# Side-chain substitutions in a minibinder against RsfS

The target was the ribosomal silencing factor RsfS from Erysipelothrix sp. Its binding site comprised a sheet bearing acidic and hydrophobic side chains, together with neighbouring loops and a helical segment rich in aromatic residues.

Target sequence: MNNLILEKTIKVLQDKLAKEINIIDFQKENPFTDYFVICETGSQRQIDAVLSGFNELRKKEEIEIRDIDGKASSGWVAIDLYDVVVHVFDKETRNHYEIDKLFYKYPQKMVKEDVSDLS

Starting 70-residue minibinder: MFKFKSEKDEKIFEIIFKLIKVFAKRNDGETREKMMEIFFKFFKKIDEGPEDDPDVLREAIEYVFKYLEN

All structures were predicted, and the binding outcomes were computed from their interfaces rather than measured. Each trial introduced substitutions into the current lead, the best binder up to that point.

## The sheet and the aromatic loop

Trial 1 introduced V22L+E62K. Binder V22, in helix 1, rested against target D69, while E62 in helix 3 had no stable contact. The change was predicted to be neutral for binding and was not retained. L22 reached target A78, D80 and V85 and made a backbone hydrogen bond to R66, but these contacts brought no evident advantage.

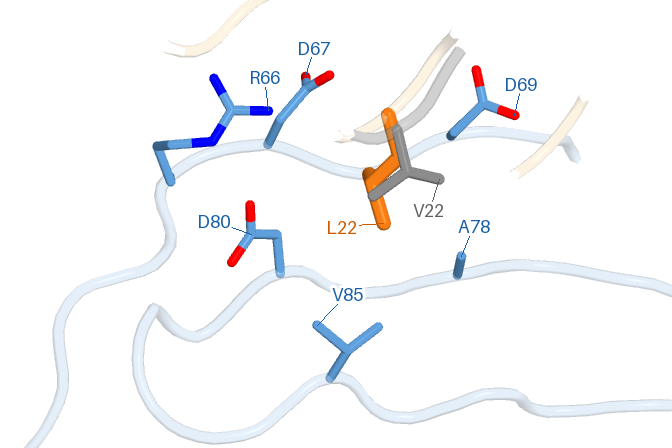
V22L is shown near target D69, A78, D80 and V85, with the old side chain gray, the new one orange and target residues blue. Here and below, any dashes link polar atoms that lie close in one sampled model; only those that persist from model to model count as bonds in the text.

In trial 2, F39M+F42G replaced two helix 2 phenylalanines, the first touching target F32 and the second target F26, N30, P31 and F103. The modelled interaction lost strength against the current lead. M39 held no contact and G42 only grazed target L102, suggesting a cost for uncovering the hydrophobic surface.

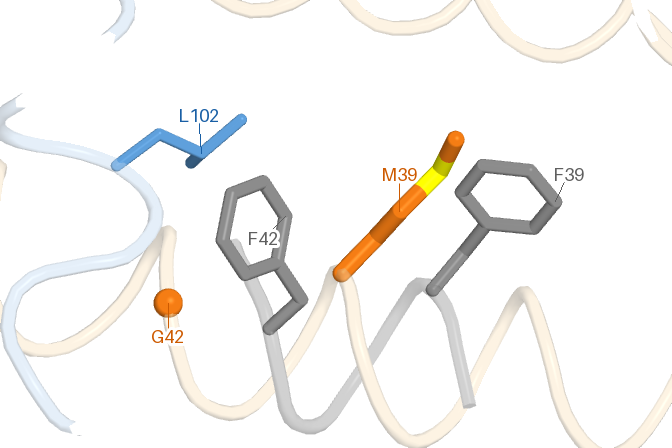
F39M+F42G is shown with target L102, the old binder overlaid on the new pose.

Trial 3 tested L19I+N27Y. Binder L19 in helix 1 contacted target F36, and loop residue N27 brushed target R66. The predicted complex was more stable, and this variant became the current lead. In a shifted pose, I19 still met target F36, while Y27 lay against target F32. Added aromatic packing may have helped, although neither substitution was tested alone.

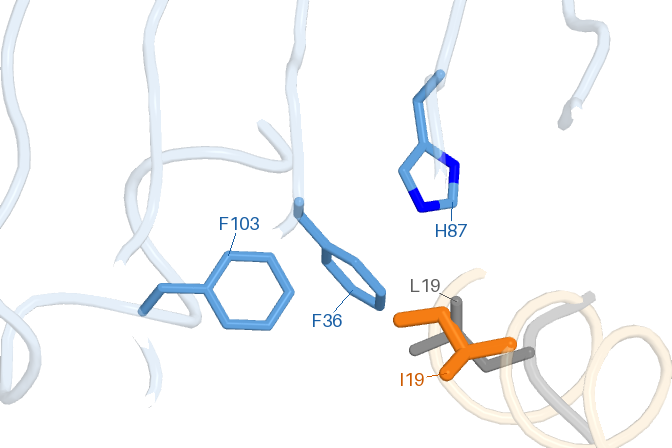
L19I is shown with target F36, H87 and F103.

## Helix 3 and the target's loops

Trial 4 introduced K25R+F65D. Binder K25 formed salt bridges with target D67 and D69 and a backbone hydrogen bond to R66; binder F65 in helix 3 now covered target P31 and F32. The pair was predicted to make a far looser binder. The pose moved, R25 kept only the salt bridges, and D65 made no lasting contact. Placing a charge where a ring had covered nonpolar residues plausibly contributed.

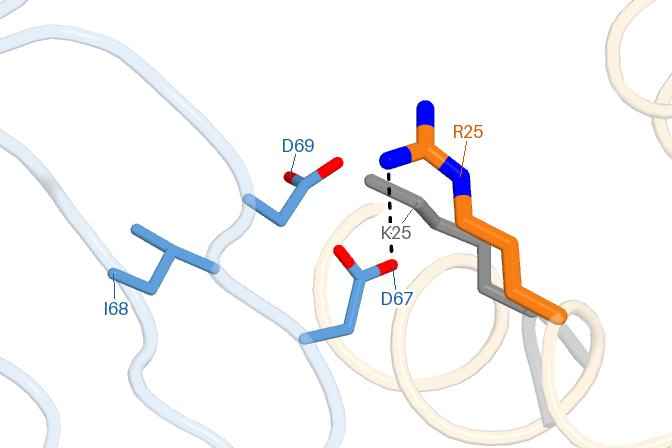
K25R is shown beside target D67, I68 and D69.

Trial 5 made L57V+R58D in helix 3, where L57 contacted target F103 and R58 scarcely reached target Y106. Predicted affinity was higher, and both substitutions were carried forward. V57 touched target L102 and F103, while D58 formed a salt bridge with target K105 and both packed against and hydrogen-bonded to Y106. The charge reversal probably suited the nearby lysine, though its share of the gain was unresolved.

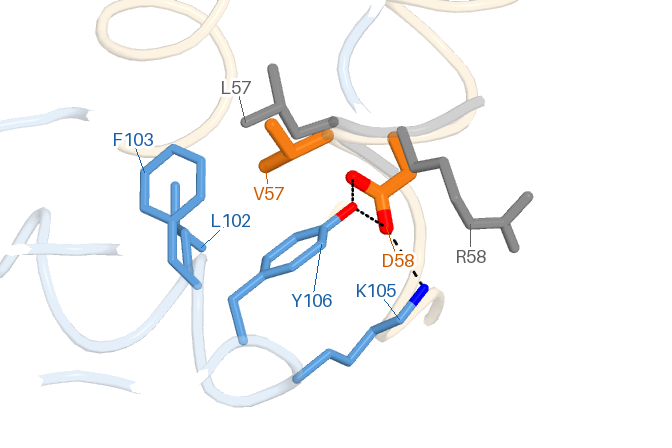
L57V+R58D is shown with target L102, F103, K105 and Y106.

## The hydrophobic face of helix 1 and the interface rim

Trial 6 combined F23L+F39M. Binder F23 lay against target F32, T33 and F36, whereas binder F39 no longer had a stable contact. The change was predicted to hurt binding. L23 retained only target F32, and M39 remained unengaged, suggesting that leucine could not fill the space occupied by the ring.

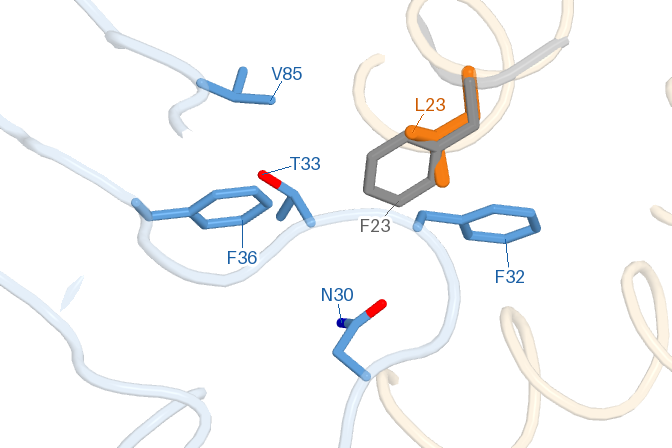
F23L is shown among target F32, T33 and F36.

In trial 7, F23L+P54E altered the same phenylalanine and a binder loop proline without persistent target contacts. The computed interaction was far weaker than that of the current lead. L23 again reached only target F32, which binder Y27 no longer touched. E54 hydrogen-bonded to target Y104, apparently without offsetting the lost packing.

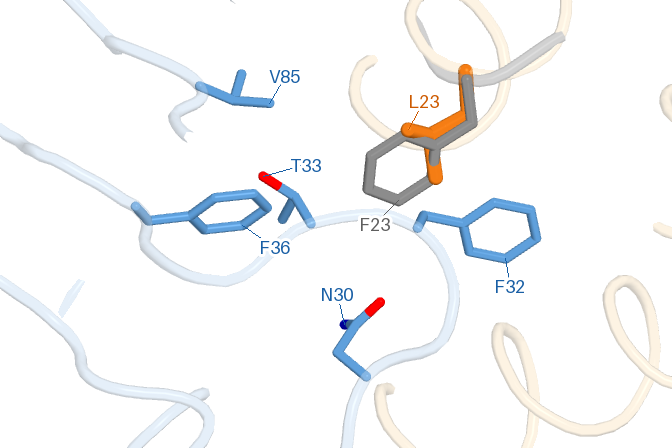
F23L is shown with target N30, F32, T33, F36 and V85.

Trial 8 tested P54E+E69R, at loop and helix 3 positions that lacked steady contacts. The modelled complex was less stable. Neither new side chain engaged the target, so contacts did not explain the result. Removing proline might have loosened the binder loop.

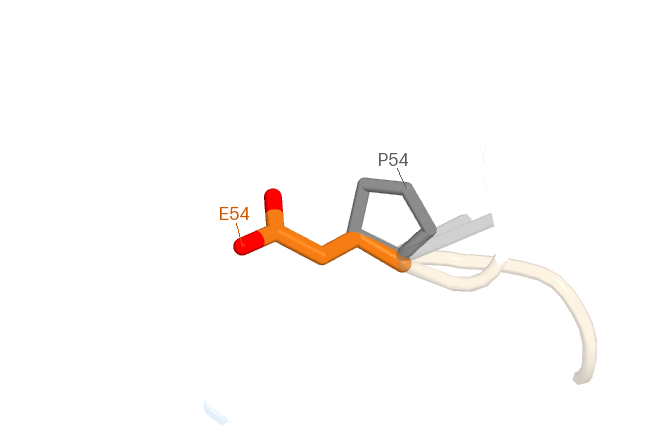
P54E is shown with no target residue near enough to draw.

Trial 9 introduced I15V+R32S. Binder I15 sat among target W76, Y97, I99 and L102, while R32 in helix 2 had no regular partner. The binder was predicted to be neither tighter nor looser, and the current lead was kept. V15 preserved the same contacts, so this patch appeared to tolerate a slightly smaller branched side chain.

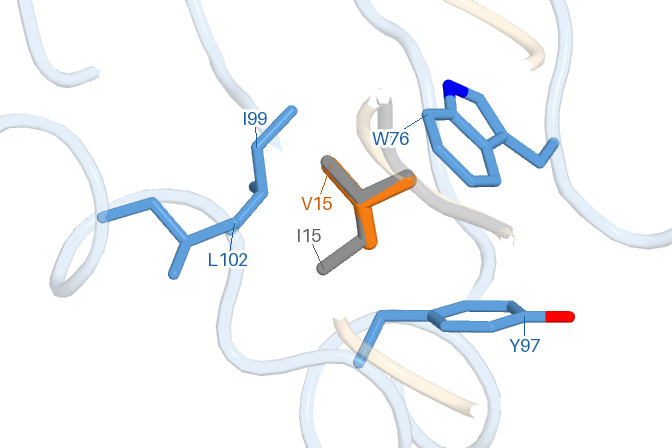
I15V is shown among target W76, Y97, I99 and L102.

Trial 10 paired V22L+P54E, replacing a valine that now touched target D80 and the unengaged loop proline. Computed affinity was lower. L22 added target V85 and E54 found no partner, while binder K25 lost its salt bridge to target D67. Either that loss or the altered loop could have been responsible.

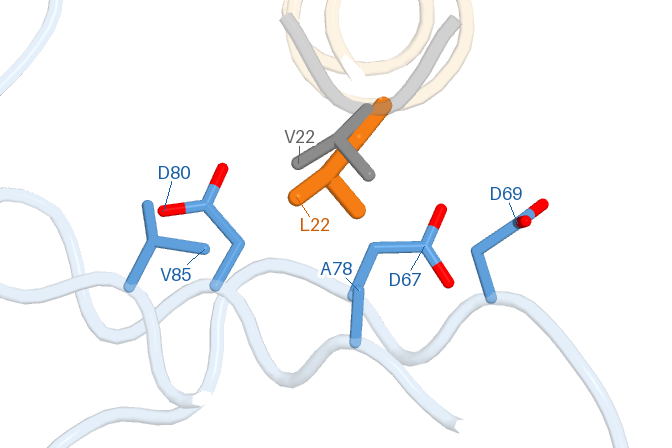
V22L is shown near target D67, D80 and V85.

Trial 11 made E7W+D58E. Binder E7 in helix 1 skimmed target H96, and D58 engaged target K105 and Y106. The change was predicted to hurt binding severely. W7 made no stable contact; E58 kept the salt bridge but hydrogen-bonded to target Y104 instead of Y106. An unpartnered tryptophan or the repositioned carboxylate may have been costly.

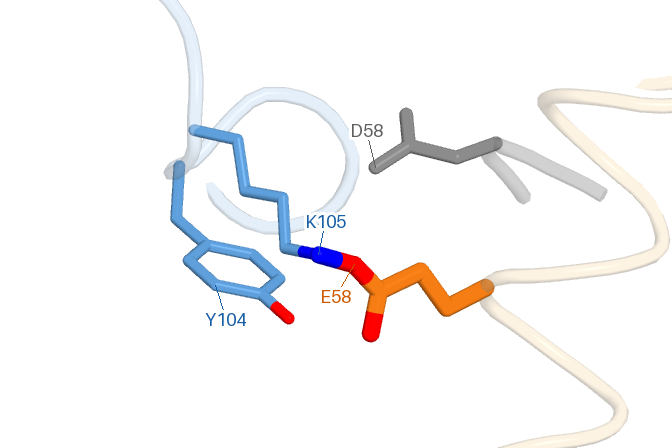
D58E is shown with target Y104 and K105, the old binder overlaid on the new pose.

In trial 12, D9S+P54E changed helix 1 and loop residues that had no consistent target partners. The predicted interaction lost strength. S9 stayed unengaged, E54 touched target K105, and binder I12 lost contact with target L102. Every variant containing P54E fared worse, consistent with a structural role for proline, although it was never replaced alone.

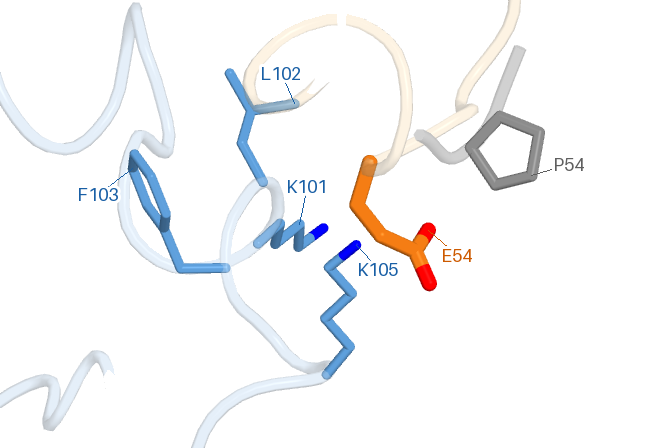
P54E is shown with target K101, L102, F103 and K105.

## Helix 1 along the acidic strands and helical patch

Trial 13 introduced V22L+R26Q. Binder V22 touched target D80, with which binder R26 formed a salt bridge. R26 also hydrogen-bonded to the backbones of target F32 and Y82 and, through its own backbone, to target R66. The predicted complex was far less stable. L22 contacted target D67, D80 and V85, but Q26 merely rested against target R66. The shorter, neutral glutamine presumably could not sustain arginine's polar network.

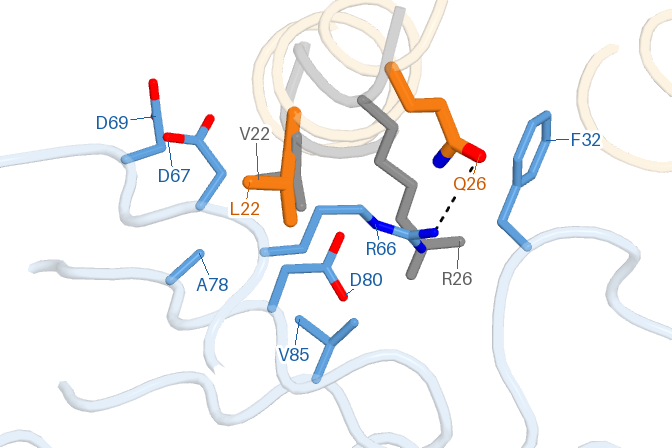
V22L+R26Q is shown with target F32, R66, D67, D80 and V85.

Trial 14 placed V22K+R26S at the same two positions facing target D80. The result was predicted to be a much looser binder. No reliable pose emerged, so new contacts could not be assigned, although serine would lack arginine's reach and charge.

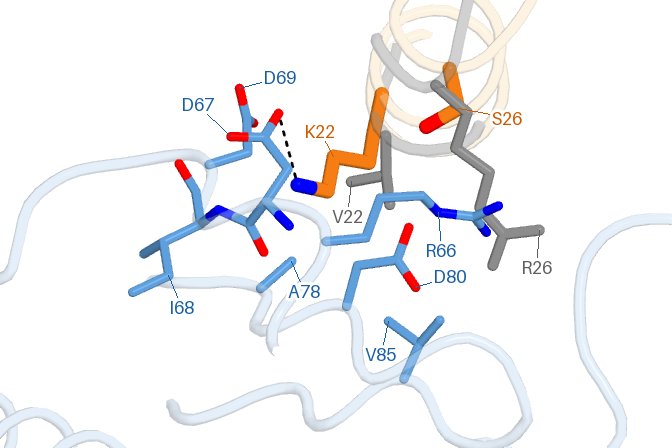
V22K+R26S is shown with target R66, D67, D69 and D80.

Trial 15 tested K18F+F23L. Binder K18 formed a salt bridge with target D69, hydrogen-bonded to the D69 and W76 backbones and lay against W76; binder F23 contacted target F32, T33 and F36. Predicted affinity was far lower. F18 packed against target D69, G70, W76 and A78 without polar bonds, and L23 kept only target F32. Nonpolar contact seemed a poor replacement for lysine's interactions, though F23L may have shared the cost.

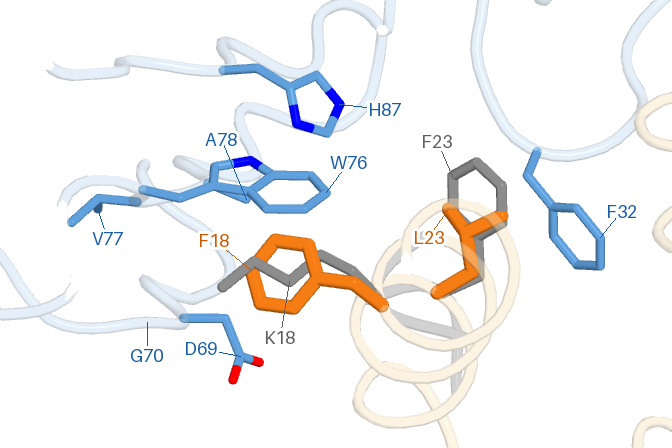
K18F+F23L is shown with target F32, D69, G70, W76 and A78.

Trial 16 combined K11I+D58E. Binder K11 lay along target H96 and Y97 and hydrogen-bonded to the H96 backbone, while binder D58 engaged target K105 and Y106. The change was computed to be neutral and was not adopted. I11 preserved the packing without the hydrogen bond, and E58 held target Y106 without the salt bridge. Glutamate was thus tolerated here, suggesting that it did not by itself explain trial 11.

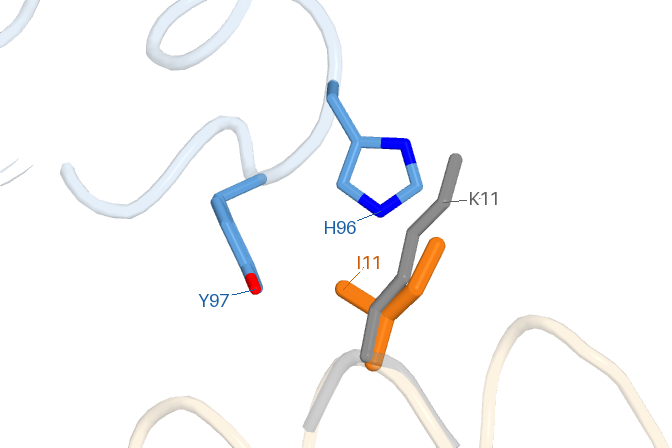
K11I is shown beside target H96 and Y97.

In trial 17, K21H+R26Y replaced binder residues that formed salt bridges with target D69 and D80, respectively. The modelled interaction weakened greatly against the current lead. The pose was too uncertain to interpret, but reduced positive charge opposite the acidic strands was a plausible cause, as in the other replacements of binder R26.

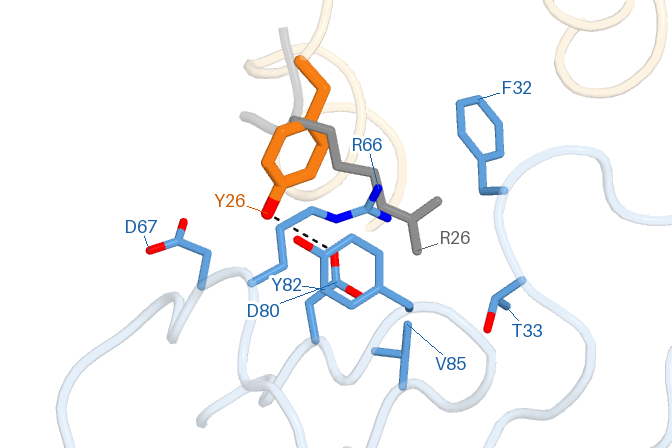
R26Y is shown with target F32, R66, D80 and Y82.

Trial 18 made I15V+F23L. Binder I15 contacted target W76, Y97, I99 and L102, and binder F23 contacted target F32, T33 and F36. The predicted complex was less stable. V15 kept its partners, whereas L23 again lost target T33 and F36. Because I15V had been tolerated in trial 9, the missing ring was the likelier cause.

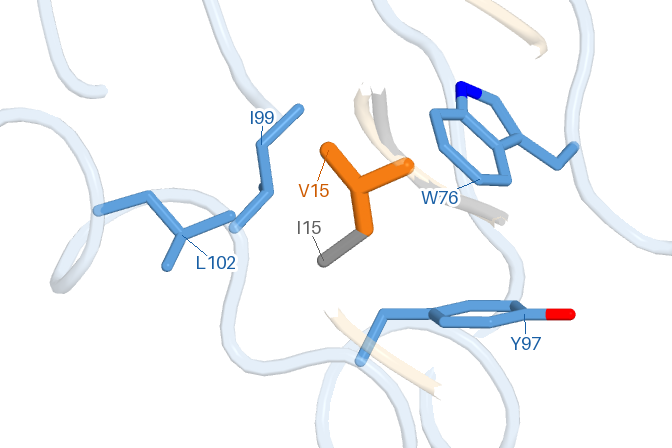
I15V is shown with target W76, Y97, I99 and L102.

## The complete interface

The best design came from trial 5 and carried L19I+N27Y+L57V+R58D. It was predicted to bind far better than the starting design, with a confidently modelled interface.

Final sequence: MFKFKSEKDEKIFEIIFKIIKVFAKRYDGETREKMMEIFFKFFKKIDEGPEDDPDVVDEAIEYVFKYLEN

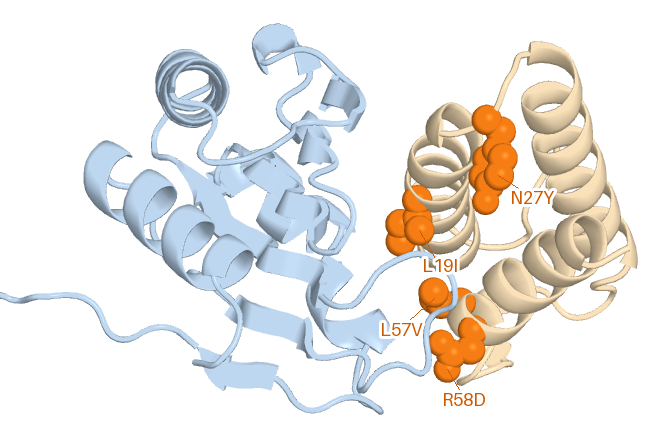
The final complex is shown with the target pale blue, the binder pale orange and side chains differing from the start as orange spheres.

The predictions favored a helix 1 that presented positive side chains to target D67, D69 and D80, through binder K18, K21, K25 and especially R26. They also favored hydrophobic cover for target P31, F32 and F36, supplied by binder I19 and the rings of F23, Y27 and F65. Branched nonpolar residues at binder positions 15 and 57 suited the patch around target L102, and an acidic residue at binder position 58 suited target K105 and Y106. Valine at binder position 15 and isoleucine at 11 were tolerated.

Although substitutions were always paired, the predictions argued against removing the charges of binder K18 or R26, replacing interface phenylalanines with smaller or charged residues, and exchanging binder P54 for glutamate. Extra packing from leucine at binder position 22 never accompanied a predicted gain.